Target, a protein tyrosine phosphatase from Gammaproteobacteria: MAEQLTVVFICMGNICRSPLAHAVFSQLVQQQGLQERITVDSAGTHANHTGKKPDIRAIKVARVNGYEVNKLRSKKITQKLMRQADYVLAMDQQNISDLQLAFGEPETNKIDLLLNYHSLLSGENVPDPYYRDYAAFENVLAMVENAALGLLQHIRHSHQV

Starting design, a 77-residue minibinder: MGEREWEILLEKLKAYAEKGFSKQAVIFTLELLKKRIGKEEVAELAKRLLKEISDNSERNRELKKRIREFLEKLEKE

Here is the predicted structure of the unmutated complex.
């Protein structure tokens, strides 16, 4: 009876950007009492970090700001998860290209750029912080917080939740 | 920028400030806005935000300090 929605965040390795987006959006969903209606997941376009914890800098920036990512484990996106998803949010244009190469319609019709839900950065990428300093992780968190709020507002409007 | 857009933006910044989003989310947004609406308008927005953020927690006091630092940086430009 109640509509169940699945939202999946994607980056390359699923250790830096998508774990932060995952945790931020999950907390917003819970704060709005929507955890029974919205399932949140994340995955990577590549398998090279499968099974690993998030990057220690992602864990730190999350924890300092009231989020937890340390129980998340990297996994590669699958056909099953693509089919289950109602929203597939990629961090950058390369993620989108990789998903389009790996999957066909109708699953690729669900893919959108996360920052299209950001109030000021529509069309922009969330930069990969892996080879950068801790400030890059702080900026990623700031970007995903704004975009996650916009995404939740869009979902609530579109699905009357 | 129209008055309605100003109020929507201020409400979003206030939500960041008071709902537990990172302090960097507020500062990063102000930096983006400087590029889009200019130094004078973003300074006024930041001053208004300072008035609306309570002093009821250490987090809020630290955030207000960062916003004041942002304003001081603008004056040196």
């Amino acid at each position: 009876m109640a509509e169940q929605l699945t939202v999946v965040f994607i980056c390359m390795g699923n250790i830096c950007r998508s774990p932060l987006a995952h945790a931020v959006f999950s907390q917003l969903v819970q704060q709005q009492g929507l955890q029974e209606r919205i399932t949140v997941d994340s995955a990577g376009t590549h398998a090279n970090h499968t099974g690993k914890k998030p990057d220690i800098r992602a864990i730190k920036v999350a924890r300092v700001n009231g989020y937890e990512v340390n129980k998340l484990r990297s996994k590669k996106i699958t056909q099953k998860l693509m089919r289950q998803a109602d929203y597939v949010l990629a961090m950058d244009q390369q993620n989108i290209s990789d998903l389009q190469l790996a999957f066909g319609e109708p699953e690729t019709n669900k893919i959108d750029l996360l920052l299209n839900y950001h109030s000021l950065l529509s069309g922009e990428n969330v930069p990969d912080p892996y080879y950068r300093d801790y400030a890059a992780f702080e900026n990623v968190l700031a970007m995903v917080e704004n975009a996650a709020l916009g995404l939740l507002q869009h979902i609530r409007h579109s699905h009357q939740v | 920028m129209g008055e309605r857009e100003w109020e929507i933006l201020l409400e979003k910044l206030k939500a960041y400030a008071e709902k537990g989003f990172s302090k960097q989310a507020v500062i990063f947004t102000l930096e983006l806005l400087k590029k889009r609406i200019g130094k004078e308008e973003v300074a006024e927005l930041a001053k208004r935000l300072l008035k609306e953020i309570s002093d009821n927690s250490e987090r809020n006091r630290e955030l207000k300090k960062r916003i004041r630092e942002f304003l001081e940086k603008l004056e040196k430009e």

The site examined spans target helix residues L28, Q31, Q32, N65, E138, N139, L141, A142, M143, E145, N146, L149 and Q153, and loop residues Y67 and S119 to L121. All structures and outcomes here are computed predictions about the interface, not measurements. The starting design, the first lead, cannot be placed reliably on the target, so its contacts are unknown.

## Trial 1: Q24Y and F28N

In binder helix 2, Q24Y adds an aromatic ring and F28N trades one for a small amide. The model says the pair weakens the interface. Placement stays uncertain, so no contact explains the loss.

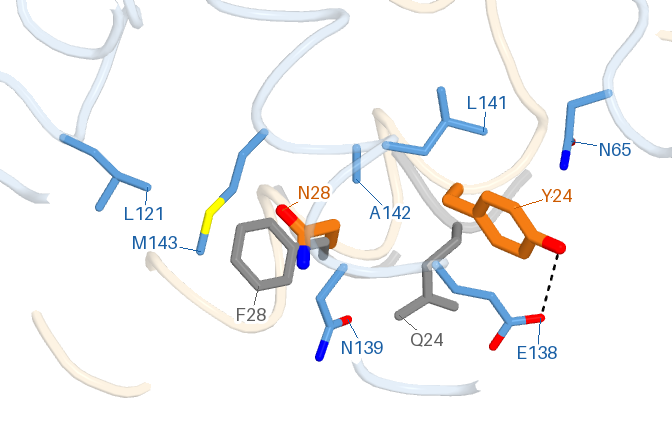
F28N and Q24Y near target N139, A142 and M143, with old side chains gray, new ones orange and target residues blue. These views use one predicted model apiece and draw its polar contacts as dashes; the discussion ignores those that don't recur across predictions.

## Trial 2: L13M

L13M puts a more flexible hydrophobic side chain in binder helix 1. If it is introduced, the predicted verdict for binding is impairment. The pose remains unresolved, as does the cause.

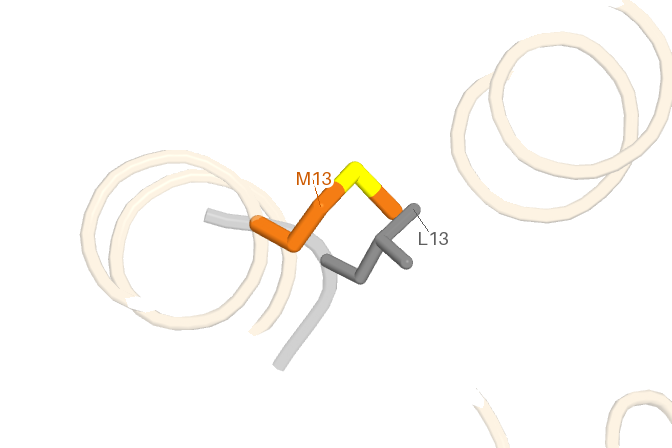
L13M, with no target residue close enough to draw.

## Trial 3: K12H and R36F

K12H in binder helix 1 and R36F in helix 2 replace positive charges with rings. Predicted affinity seems about the same as the current lead's, and neither edit is kept. H12 grazes target S119 and N146, and F36 grazes target L120, perhaps too lightly to matter.

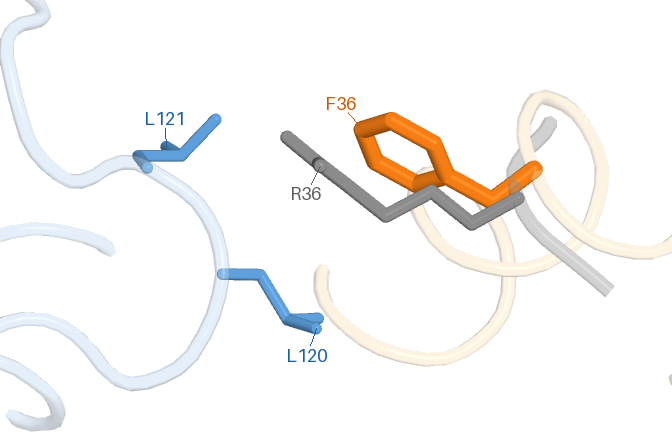
R36F beside target L120 and L121.

## Trial 4: F21W

F21W enlarges the ring in the loop between binder helices 1 and 2. The model says it weakens the interface. With neither design reliably docked, the reason is unclear.

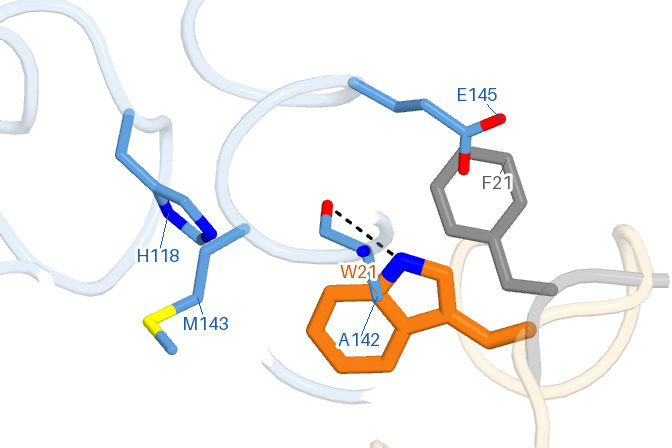
F21W near target H118, A142, M143 and E145, with the old binder laid onto the new pose.

## Trial 5: F28L

F28L swaps a ring in binder helix 2 for a smaller, branched hydrocarbon. With this edit, the predicted verdict is a large improvement, and the variant becomes the lead. The binder now has a defined pose, its L28 resting against target A142. Leucine plausibly fits where phenylalanine is too bulky, while keeping the nonpolar character that asparagine lacked in trial 1.

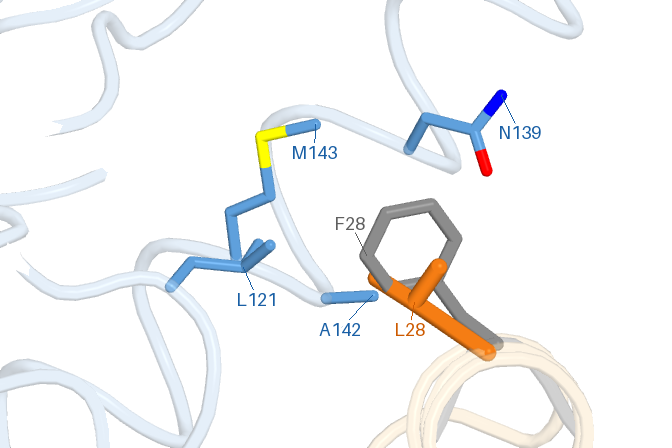
F28L among target L121, N139, A142 and M143.

## Trial 6: Y16H

Y16, in binder helix 1, hydrogen-bonds to target N146 and leans on target L149. The Y16H variant's predicted affinity appears far lower than the current lead's. The defined pose is lost, probably because the smaller, more polar ring covers the leucine poorly.

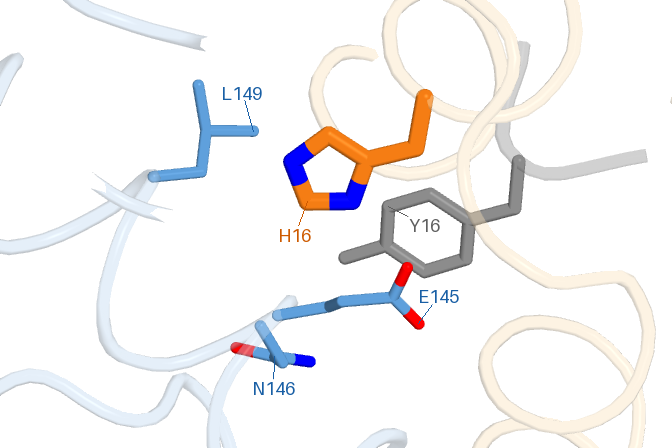
Y16H near target E145, N146 and L149.

## Trial 7: Y16F

Y16F removes only the hydroxyl from the same binder tyrosine. The model says it strengthens the interface, and it is carried forward. F16 lies against target N146 and L149 without the hydrogen bond. Together with Y16H, this suggests that a sizeable nonpolar ring matters more here than a polar partner for the asparagine.

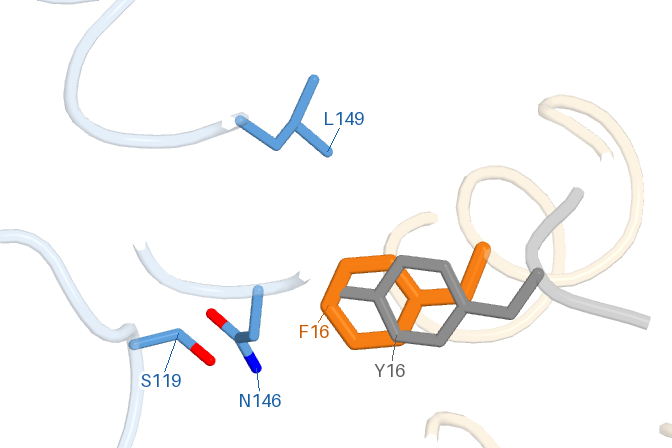
Y16F near target S119, N146 and L149.

## Trial 8: K23Q and L32V

In binder helix 2, K23 skims target N65, and L32 sits against target L120 and L121. If K23Q and L32V are introduced, the predicted verdict is essentially no change, and the lead stands. Both new residues keep the same partners, so a shorter branched side chain seems sufficient for this leucine pair.

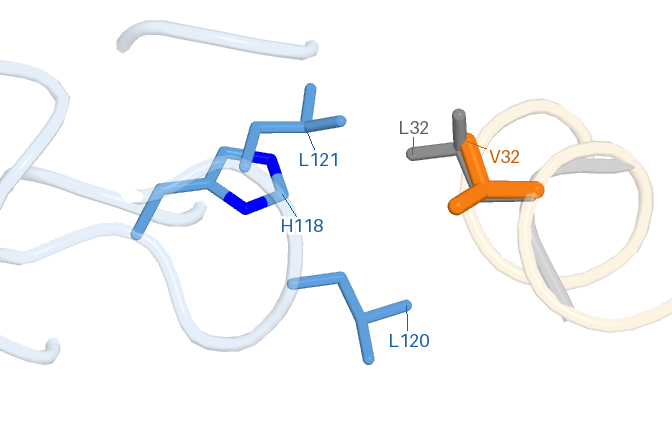
L32V beside target H118, L120 and L121.

## Trial 9: F21Y and L32M

F21Y alters the binder loop ring that nestles among target L28, E145 and L149, while L32M alters the contact with target L120 and L121. Predicted affinity seems far below the current lead's, and the binder no longer docks reliably. A hydroxyl may be costly between two leucines, or methionine may fit poorly; the trial cannot separate them.

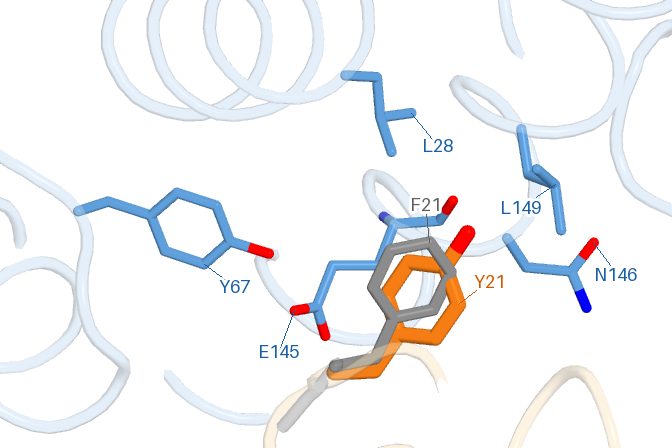
F21Y near target L28, E145 and L149, with the variant laid onto the earlier pose.

## Trial 10: K12E and N56D

K12E reverses a charge in binder helix 1, and N56D adds a negative charge in a later loop. Neither old residue touches the target consistently. The model says the pair strengthens the interface, and both edits are kept. E12 hydrogen-bonds to target S119, while D56 still has no stable partner. A carboxylate suits a serine hydroxyl, making that bond a plausible cause, though neither edit is tested alone.

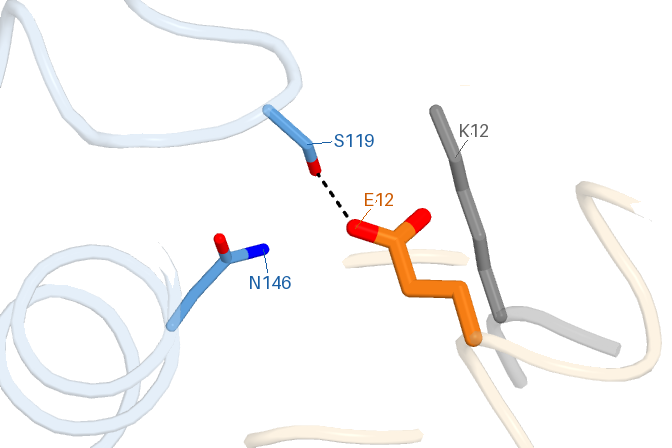
K12E near target S119 and N146.

## Trial 11: F21R

F21R places a positive charge at the binder ring's seat among target L28, E145 and L149. If it is introduced, the predicted verdict is severe impairment. No dependable pose remains. Arginine could in principle pair with the glutamate, but nonpolar contact with the leucines apparently counts for more.

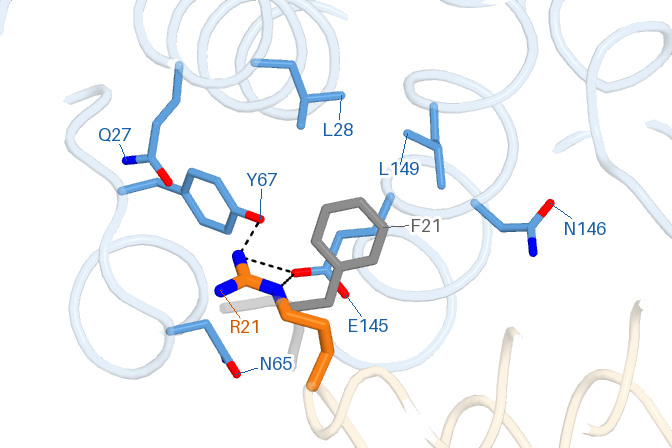
F21R near target L28, Y67, E145 and L149.

## Trial 12: A15L and L32I

A15L enlarges a binder helix 1 residue that only brushes target L149, and L32I reshapes the one against target L120 and L121. Seemingly, predicted affinity is higher than the current lead's, and both edits go forward. L15 now presses on target L149, I32 keeps both leucine partners, and binder L28 gains contact with target M143. Fuller hydrophobic coverage is the likely reason, with the credit undivided between the edits.

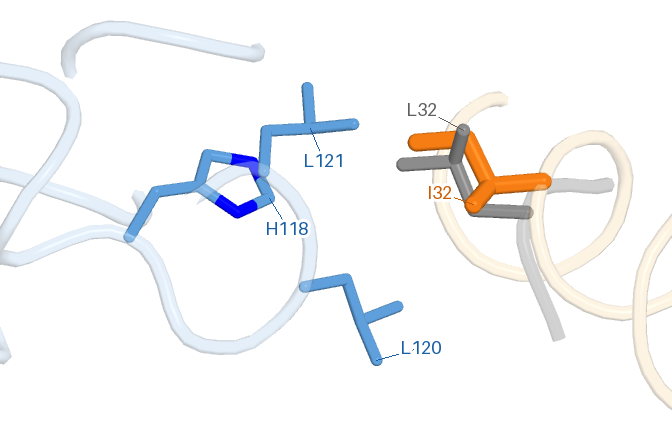
L32I beside target H118, L120 and L121.

## Trial 13: F21K and L33F

F21K charges the binder position facing target L28, E145 and L149, and L33F enlarges a helix 2 residue touching target L120. The model says the pair greatly weakens the interface. Docking becomes uncertain. The resemblance to F21R points to the lysine, though the bulkier residue 33 may contribute.

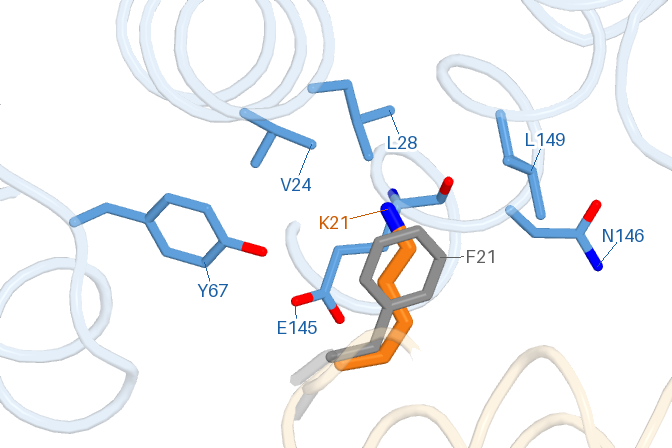
F21K near target L28, E145 and L149, with the variant laid onto the earlier pose.

## Trial 14: E12G and Q24K

Binder E12 hydrogen-bonds to target S119, while binder Q24 lies along target E138 and A142 and hydrogen-bonds to N139. With E12G and Q24K, the predicted verdict is a large impairment. The model cannot settle on a pose. Glycine gives up the side-chain bond and may loosen the helix, while lysine cannot accept hydrogen bonds as glutamine can. Either could be responsible.

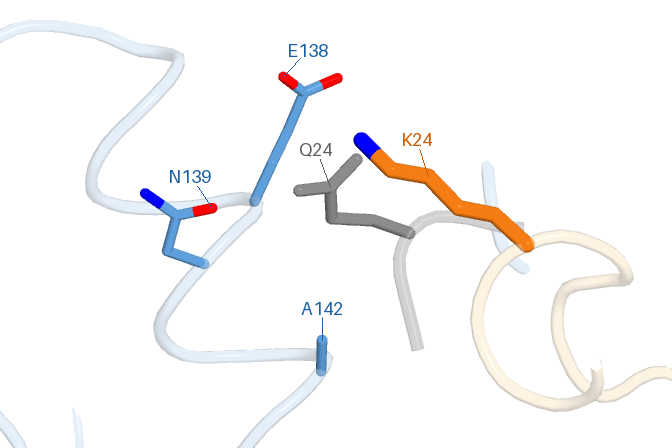
Q24K near target E138, N139 and A142.

## Trial 15: L28K

Binder L28 covers target A142 and M143. The L28K variant's predicted affinity appears lower than the current lead's. K28 keeps both partners, presumably through its hydrocarbon stem, but its charge is probably a poor match for this nonpolar patch.

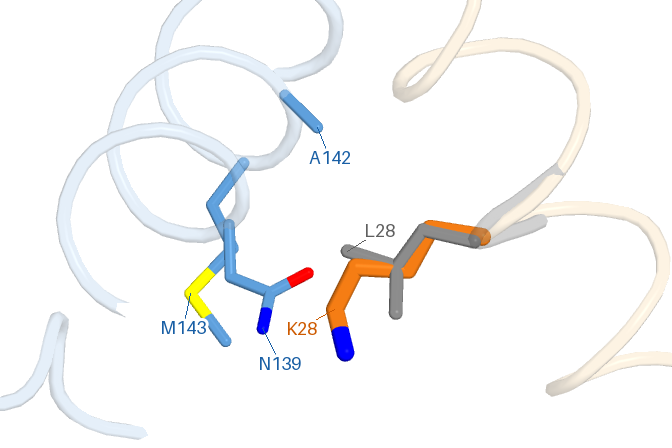
L28K near target N139, A142 and M143.

## Trial 16: T29S

T29S trims a methyl from a binder helix 2 residue in light contact with target L120 and N146. The model says it leaves the interface about as strong, and it is not adopted. S29 keeps those faint contacts. Binder Q24 and R36 lose their packing against target E138 and L120, respectively, at little apparent cost.

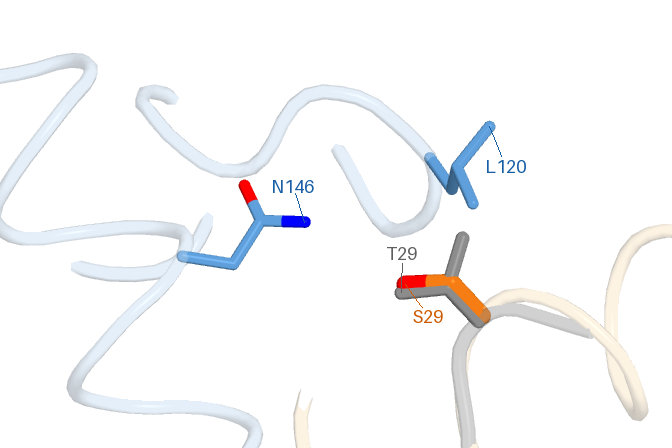
T29S near target L120 and N146.

## Trial 17: E12Y

E12Y puts an aromatic side chain where the binder hydrogen-bonds to target S119. If it is introduced, the predicted verdict is impairment. Y12 instead bonds to and lies against target N146. Binder I8 reaches target L120, and binder R66 forms a salt bridge with target E138. However, binder F16 loses target N146 and L149, and binder F21 loses target L28. The new contacts seem not to repay the disruption of these two rings.

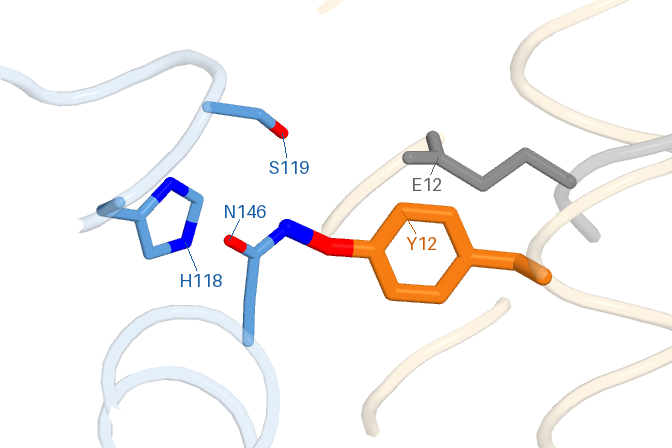
E12Y near target H118, S119 and N146, with the old binder laid onto the new pose.

## Trial 18: S22I and Q24H

Binder loop residue S22 touches target N65 and hydrogen-bonds to E145 through both backbone and side chain. Binder Q24 contacts target E138, N139 and A142. With S22I and Q24H, predicted affinity seems far lower than the current lead's, and the pose becomes unreliable. Isoleucine lacks the hydroxyl and histidine changes the bonding geometry, so either may disrupt this polar cluster.

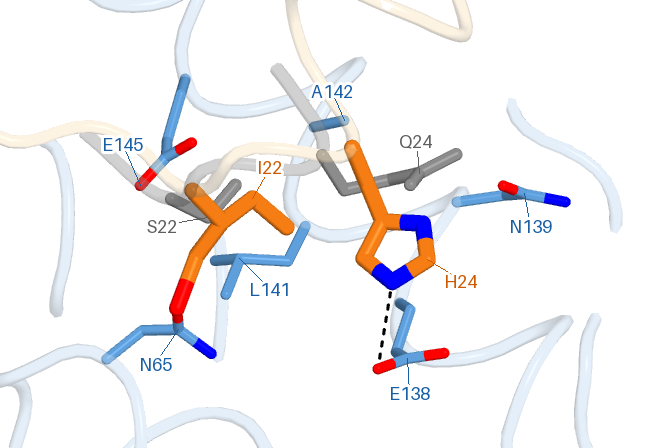
S22I and Q24H near target N65, E138, N139, A142 and E145.

## What the target wants

The best design is the trial 12 variant, carrying K12E, A15L, Y16F, F28L, L32I and N56D. Its modelled interface is confident, and its predicted binding is far better than the starting design's.

Final design: MGEREWEILLEELKLFAEKGFSKQAVILTLEILKKRIGKEEVAELAKRLLKEISDDSERNRELKKRIREFLEKLEKE

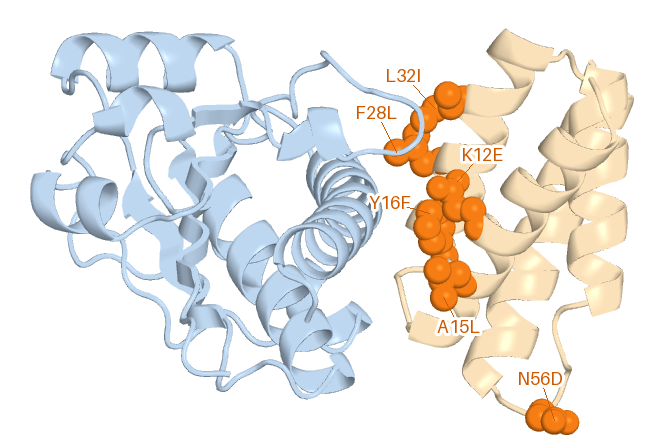
The final complex, with the target pale blue, the binder pale orange and side chains that differ from the start as orange spheres.

The predictions favor well-fitted nonpolar side chains on three target patches. Binder L15, F16 and F21 surround target L149, with F21 also reaching target L28. Binder A25 and L28 cover target A142, and the leucine extends to M143. Binder I32, L33 and R36 meet target L120, with I32 also touching L121. The clearest single-edit gains are leucine at binder position 28 and phenylalanine at 16, while position 32 appears to accept several branched hydrocarbons.

Polar contacts frame these patches: binder E12 bonds to target S119, S22 to target E145, and Q24 to target N139. The backbone of binder K19 bonds to target Q31, and binder R36 to the backbone of target L120. The predictions favor keeping positions 12, 22 and 24 as they are, though much of that evidence comes from paired edits.

They disfavor a positive charge at binder position 21 or 28, phenylalanine at 28, histidine at 16 and tyrosine at 12. Every replacement tried for binder F21, alone or paired, is predicted to bind worse. Above all, the predictions favor preserving the hydrophobic fit over adding a hydrogen bond or salt bridge at its expense.